Engineer: The target is a GNAT family acetyltransferase from the Terrabacteria group: MLIREIEERDNQQVEHLIRTCLIEFGANKPGTAWTDPHLGDFYHLYQNAGSKYWVVEQDSTVVAGCGIGPIDGYPLICELQKMYAFQETRGTGISSELLHVVLNYAKDHYEQCYLETLSNMTAANKFYAKNGFIVLDKPLNGSEHYACDTWYLKTL

The starting binder is a nanobody, numbered sequentially rather than by an antibody scheme: EVQLVESGGGLVQPGGSLRLSCAASGFTYFPFHIIGWVRRAPGKGEELVAYINPYEGITDYADSVKGRFTISADISKNTAYLQMNSLRVEDTAVYYCAKEDDGFFDEFDHWGQGTLVTVSS

Predicted complex (target, then binder):
């Protein structure tokens, strides 16, 4: 498996990855990433300053991805965004490696990393907690994904 | 091929101590993998006793063992340890070292053979 920055050719596979994962978690609904207008164009979405997206490639297939972006009003806090992985990555350690690649990049530009998720995504919540993210009692800003009900912060 | 080999089980009196070891092999990079100790007493289900994230240095424990058990890892030896102090009869179980699937999958995907711990007068 290879971790690399997103390329334009990855757009459709990244959208497929995200939609497949959202269906599996029952999050194919308004207020989540399901209705994001640029879900099929992450390459261009992540070309903006302070943003970056990585993919995991296995045999020419995108099997995982994760990115970061800035938060308006918090110049030293990035947001961890769109962390998804297919079940075939299970047991490989690649999700932890991907997270560490992303956070090591973020550490050079930010002091803290924030994320929003759903309380019913039990495995994801355990994964973040086991990686040093601390649950918050409220979001930093109003949530763009208004169905999200769980918020985390990690000091980099 | 991932393999987990437990050792250090045995018979001990209440109030005694044991140290379990879990030697791991077949990992690309051991610290990226969360290692847990799971126990199964006769006629009971599984209980996650403790886990460690060796990369972050993060640990956690079941309420039933907090203050008595300590999980640790030696990255240079690809080995996790469970130090069990102040043992009680209710700690009697087969103890398994297990590797979690560290993604968005909430299950253990590799298990050791288990080592029996018997706490008896």
């Amino acid at each position: 498996m290879l971790i690399r920055e997103i390329e334009e050719r990855d757009n459709q596979q990244v959208e497929h990855l995200i939609r497949t994962c959202l269906i599996e978690f029952g999050a194919n609904k308004p207020g989540t990433a399901w209705t994001d207008p640029h879900l099929g164009d992450f390459y261009h979405l992540y070309q903006n300053a302070g943003s970056k997206y990585w993919v995991v490639e296995q045999d020419s297939t995108v099997v995982a991805g994760c990115g970061i972006g800035p938060i308006d009003g918090y110049p030293l806090i990035c947001e961890l965004q769109k962390m998804y992985a297919f079940q075939e990555t299970r047991g490989t350690g690649i999700s932890s490696e991907l997270l560490h690649v992303v956070l090591n990049y973020a550490k050079d530009h930010y002091e803290q990393c924030y994320l929003e998720t759903l309380s019913n995504m039990t495995a994801a919540n355990k994964f973040y907690a086991k990686n040093g993210f601390i649950v918050l009692d409220k979001p930093l800003n109003g949530s763009e994904h208004y169905a999200c009900d769980t918020w985390y912060l990690k000091t980099l | 091929e991932v393999q987990l080999v437990e050792s250090g089980g045995g018979l001990v009196q209440p109030g005694g101590s044991l140290r379990l070891s879990c030697a791991a092999s077949g990992f690309t990079y051991f610290p990226f993998h969360i290692i847990g100790w799971v126990r199964r007493a006769p006629g009971k289900g599984e209980e996650l006793v403790a886990y460690i994230n060796p990369y972050e240095g993060i640990t956690d424990y079941a309420d039933s063992v907090k203050g008595r058990f300590t999980i640790s890892a030696d990255i240079s030896k690809n080995t996790a340890y469970l130090q069990m102090n102040s043992l009680r009869v209710e700690d009697t179980a087969v103890y398994y070292c297990a590797k979690e699937d560290d993604g968005f999958f909430d299950e253990f995907d590799h298990w050791g053979q288990g080592t029996l711990v018997t706490v008896s007068s």

How does it sit on the target?

Analyst: The predictions find no reliable placement for it. All structures and outcomes here are computed, with no experimental measurement behind them. Each variant is compared with the baseline, the best design so far.

Engineer: What does F105->W do in CDR3?

Analyst: It is predicted to improve binding and becomes the baseline. The nanobody now has a defined pose, with W105 against target A85, F86, Q87 and R90. The larger ring may help settle this particular loop sequence.

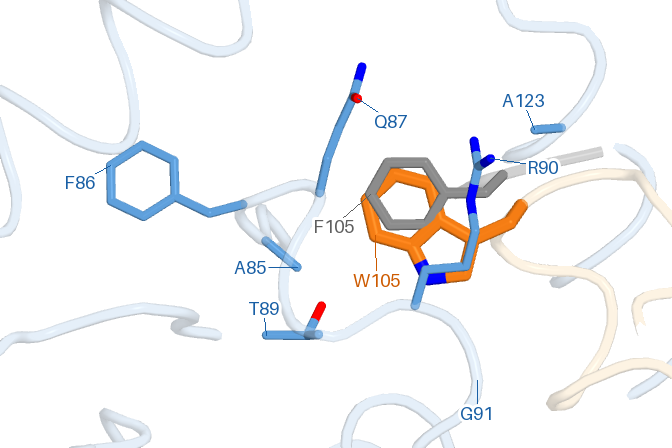
F105->W near target A85, F86, Q87 and R90, with the old side chain gray, the new one orange and target residues blue. Throughout, dashed lines are the polar contacts of just the one model drawn; only those that persist from model to model count as bonds in the text.

Engineer: And I34->E in CDR1?

Analyst: Predicted affinity decreases sharply, so I34 stays. The isoleucine rests against target K130, whereas the glutamate variant has no dependable pose. Lysine has a long hydrocarbon stem beneath its charge, and this spot probably needs nonpolar packing more than an opposite charge.

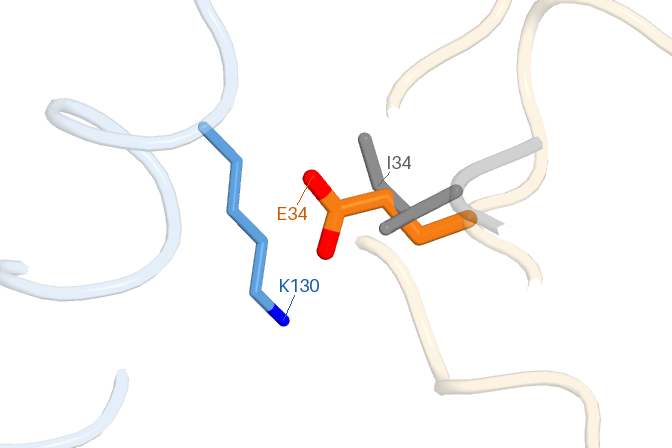
I34->E beside target K130.

Engineer: How does W105->Y compare?

Analyst: It ranks lower, and the baseline keeps W105. Tyrosine retains target Q87 and R90 but trades A85 and F86 for E24 and F25, hydrogen bonding to E24. Elsewhere, binder K99 gains a bond to the target backbone while binder D101 loses one. These mixed changes offer no clear explanation.

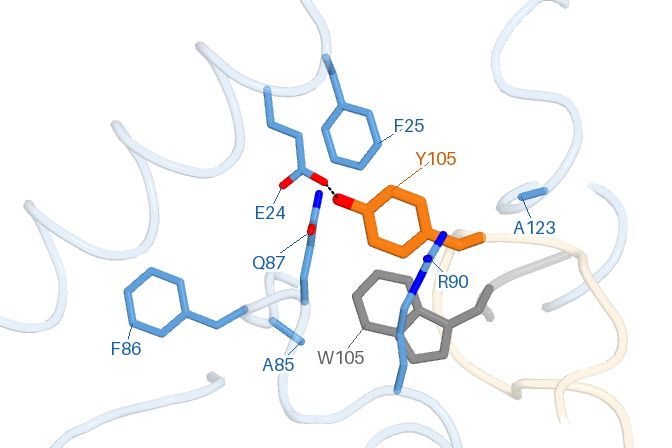
W105->Y among target E24, F25, A85, F86, Q87 and R90.

Engineer: What about Y29->R in CDR1?

Analyst: Predicted affinity increases, and R29 is carried forward. Tyrosine makes no lasting contact, but arginine forms a salt bridge with target E97, hydrogen bonds to the T92 backbone and lies against G93 and I94. Its reach and positive tip seem to suit this junction between a loop and a helix bearing an acidic residue.

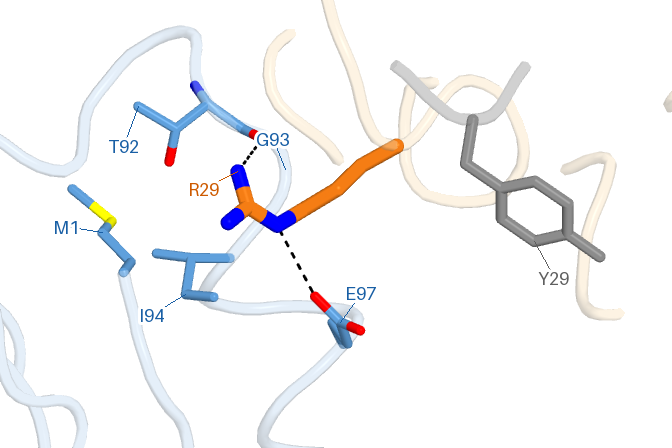
Y29->R near target T92, G93, I94 and E97.

Engineer: In CDR2, how does Y51->D + I58->Y fare?

Analyst: The pair is predicted to impair binding, so neither is kept. Binder position 51 exchanges packing against target K130 for a salt bridge with it, and position 58 moves from target N131 to K130. The new charge pair may not repay the lost packing, though either mutation could be responsible.

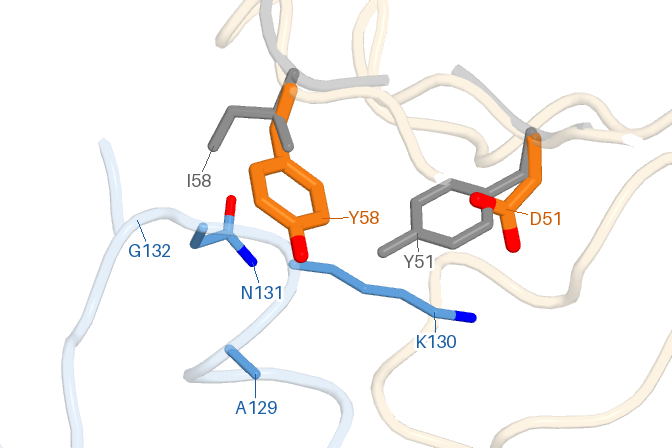
Y51->D + I58->Y around target K130, N131 and G132.

Engineer: What happens with F32->R + D109->T?

Analyst: That variant ranks far lower and is dropped. In CDR1, F32 lies across target G93, S96, E97 and H100. Arginine replaces this packing with a salt bridge to E97 and a hydrogen bond to H100, while binder R29 loses its hold on target T92, G93 and I94. Position 109 in CDR3 only grazes target G91 either way, so I suspect the lost ring, although its effect is not isolated.

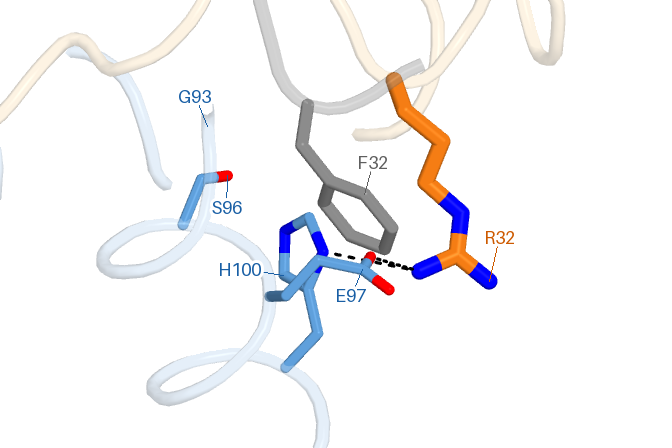
F32->R beside target G93, S96, E97 and H100.

Engineer: And F32->H + E56->L?

Analyst: Predicted affinity is lower, leaving the baseline unchanged. Histidine keeps most of the ring's packing and adds hydrogen bonds, but loses target G93. In CDR2, leucine still touches target H100 and N131 but cannot reproduce glutamate's hydrogen bond to H100 or salt bridge with K154. Losses at either position could explain the result.

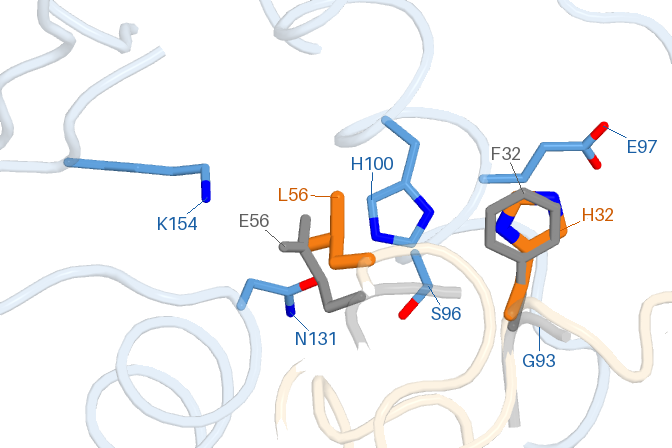
F32->H + E56->L with target G93, S96, E97, H100, N131 and K154.

Engineer: What does F32->Y + G103->M give?

Analyst: It ranks higher, and both mutations enter the baseline. Y32 covers the same target residues as phenylalanine. In CDR3, glycine only brushes the target, whereas M103 packs against target M83 and F127 and makes a backbone-to-backbone hydrogen bond with A124. Added hydrophobic contact is a plausible cause, but the pair alone cannot assign credit.

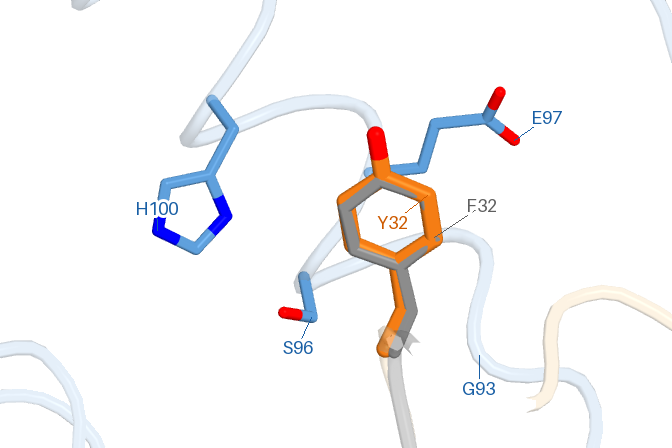
F32->Y beside target G93, S96, E97 and H100.

Engineer: How about D101->L in CDR3?

Analyst: It is predicted to impair binding and is not adopted. Aspartate hydrogen bonds to the backbone of target G91, T92 and G93. Leucine touches R90 and bonds to G91 through its own backbone, but its side chain cannot accept hydrogen bonds. In this baseline, that exchange appears costly.

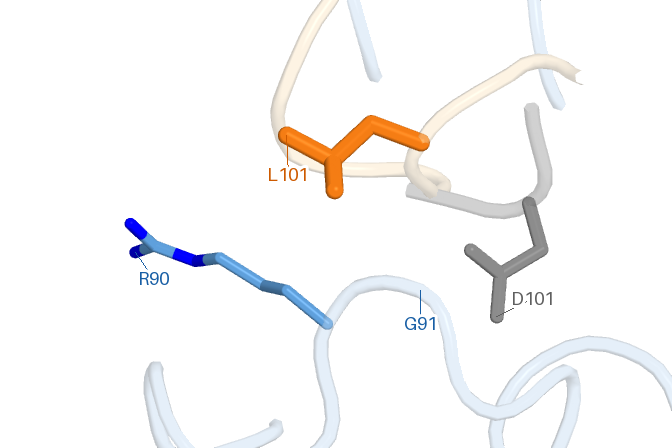
D101->L near target R90 and G91, with the old binder laid onto the new pose.

Engineer: What is the effect of R29->W?

Analyst: Predicted affinity is much lower, so R29 remains. Tryptophan finds no stable partner, giving up the salt bridge with target E97 and the bond to the T92 backbone, and the pose shifts. Since tyrosine also fails to engage here, the position seems to reward arginine's charge and flexibility over aromatic bulk.

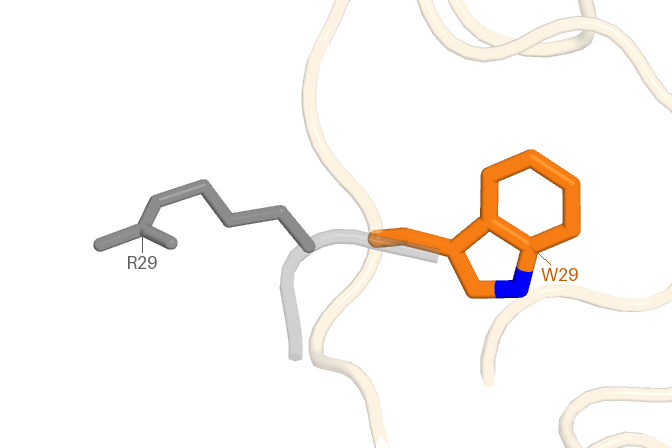
R29->W with the old binder laid onto the new pose and no target residue close enough to draw.

Engineer: And W105->F on the current baseline?

Analyst: Predicted affinity is essentially unchanged, and W105 stays. Either ring now packs only against target R90. Tryptophan's earlier advantage thus depends on context, perhaps because other contacts now hold the pose.

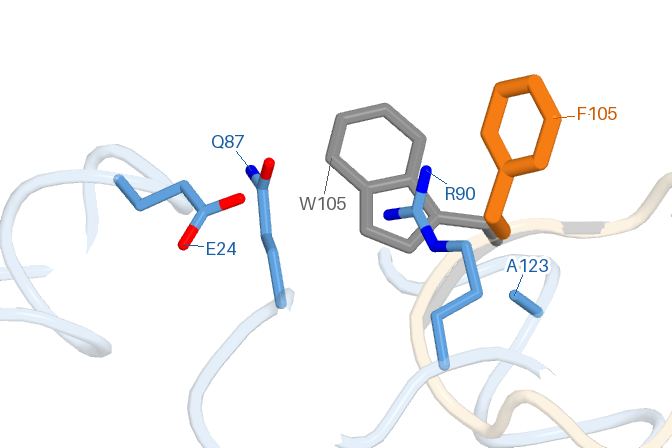
W105->F near target E24, Q87, R90 and A123.

Engineer: Where does Y32->N rank?

Analyst: Far lower, so Y32 is retained. Asparagine still touches target G93, S96 and E97, but a hydrogen bond replaces the ring's packing against H100. Binder E56 also loses its contacts with that histidine. A broad aromatic face probably supports this patch better than a small polar group.

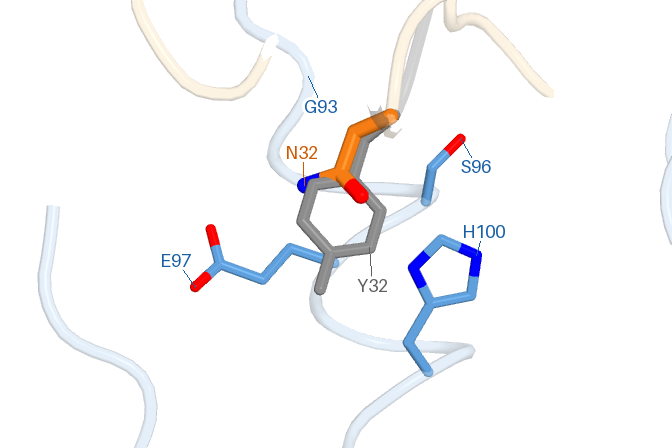
Y32->N beside target G93, S96, E97 and H100.

Engineer: What comes of H33->F + D101->L + W105->E?

Analyst: Together they are predicted to improve binding and form the new baseline. In CDR1, F33 adds target G91 to histidine's contacts with T92 and G93. L101 rests on G91 without aspartate's hydrogen bonds, and E105 gives up target R90 while its backbone bonds to K130. Nearby, binder D102 gains a bond to the G91 backbone, and binder F104 gains packing against target S95 and F127. Since D101->L alone ranks lower, the benefit may come from a rearranged CDR3, but no single mutation can be credited.

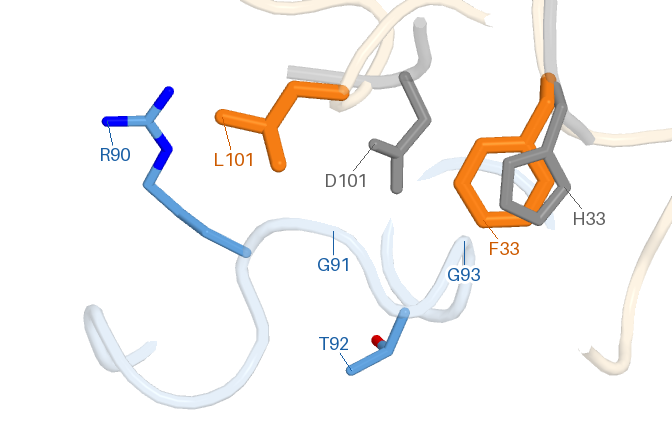
H33->F + D101->L near target R90, G91, T92 and G93, with the old binder laid onto the new pose.

Engineer: What comes of Y32->Q + E105->K + D106->W?

Analyst: Predicted affinity decreases greatly, and all are discarded. In the baseline, Y32 packs along a target helix, E105 bonds to target K130, and D106 in CDR3 forms salt bridges with K126 and K130. The variant cannot be placed with confidence. Removing acids and adding a positive charge near those lysines is probably unfavorable, but losing the ring at 32 could matter too.

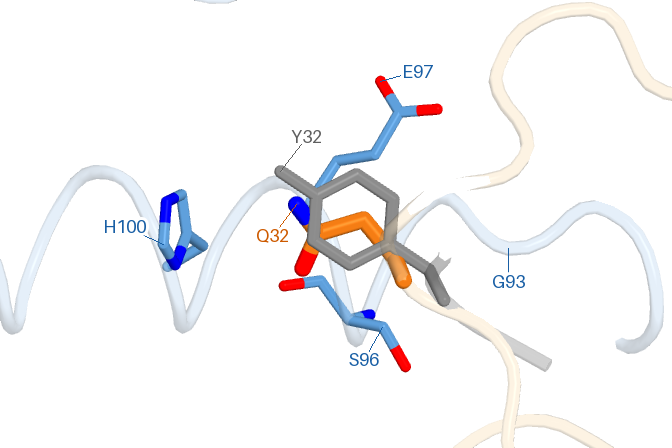
Y32->Q beside target G93, S96, E97 and H100.

Engineer: How does N53->E + Y55->T do in CDR2?

Analyst: It ranks much lower, so the baseline stands. N53 hydrogen bonds to target N131 and the K130 backbone, while Y55 lies against target H100 and bonds to N104. Both replacements bond to H100 instead, and binder E56 loses contact with H100 and N131. The pair appears to disrupt a network spanning two helices.

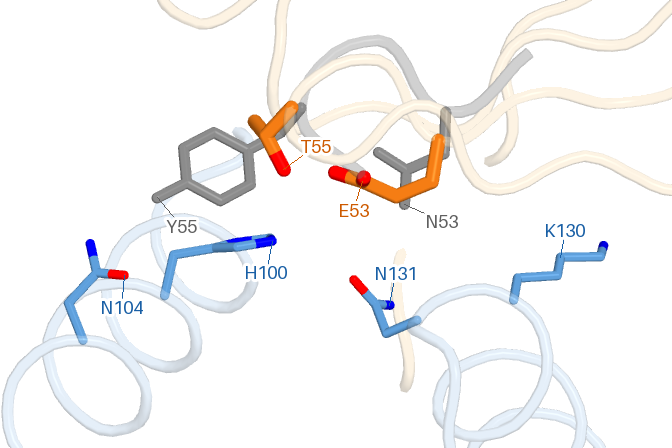
N53->E + Y55->T among target H100, N104, K130 and N131.

Engineer: What about M103->G?

Analyst: It is predicted to impair binding severely, and M103 is kept. In this baseline, methionine packs against target F127 and K130, with a backbone bond to F127. Glycine merely skims R90 and S95, and binder F104 loses target S95. This single mutation shows that methionine matters here, probably through packing and a less flexible backbone.

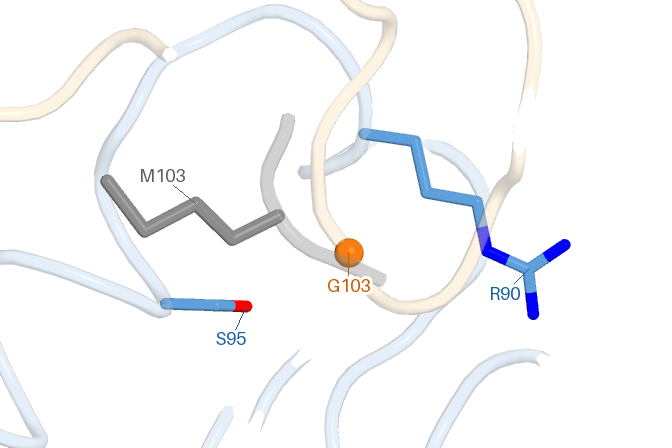
M103->G near target R90 and S95, with the old binder laid onto the new pose.

Engineer: And M103->D?

Analyst: Predicted affinity is lower, so methionine stays. Aspartate preserves the contacts with target F127 and K130 and adds hydrogen bonds to S96 and N131, so contacts alone do not explain the decline. Stripping water from a charge beside F127 may cost more than those bonds return.

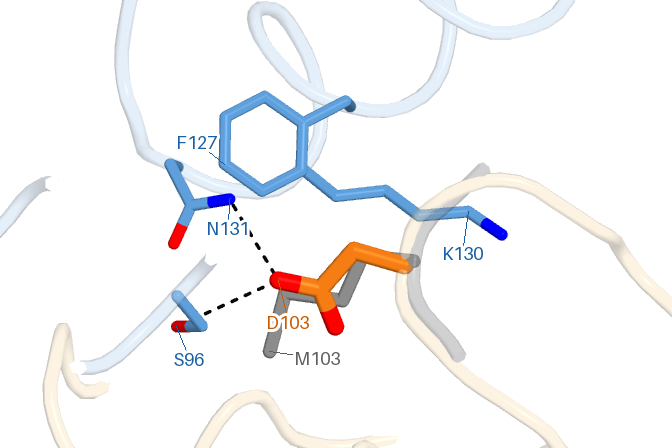
M103->D among target S96, F127, K130 and N131.

Engineer: Which design is best overall?

Analyst: The one carrying Y29->R + F32->Y + H33->F + D101->L + G103->M + F105->E relative to the start. It ranks far higher than the starting design and has a confidently predicted interface.

Its sequence is: EVQLVESGGGLVQPGGSLRLSCAASGFTRFPYFIIGWVRRAPGKGEELVAYINPYEGITDYADSVKGRFTISADISKNTAYLQMNSLRVEDTAVYYCAKELDMFEDEFDHWGQGTLVTVSS

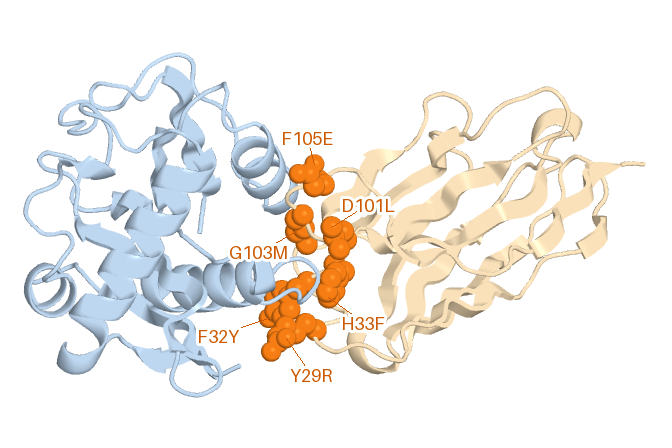
The final complex, with the target pale blue, the binder pale orange and side chains that differ from the start as orange spheres.

Engineer: So what does this target want from a binder?

Analyst: In CDR1, the predictions favor arginine at 29 to reach target E97 and the T92 backbone, tyrosine or phenylalanine at 32 against the helix around H100, and nonpolar isoleucine at 34 against K130. In CDR3, they favor a hydrophobic side chain such as methionine at 103, which joins binder F104 against target F127.

Polar contacts surround that packing: binder N53, Y55 and E56 engage target H100, N104, N131 and K154, binder E100 and D106 pair with the lysine patch at K126 and K130, and binder D102 pairs with R90. Their individual contributions are not isolated, and binder F33, L101 and E105 are supported only as a set.

The predictions argue against aromatics at 29, a small polar residue at 32, glutamate at 34, and glycine or aspartate at 103. Above all, they caution against assuming that an extra hydrogen bond or salt bridge will make up for lost packing.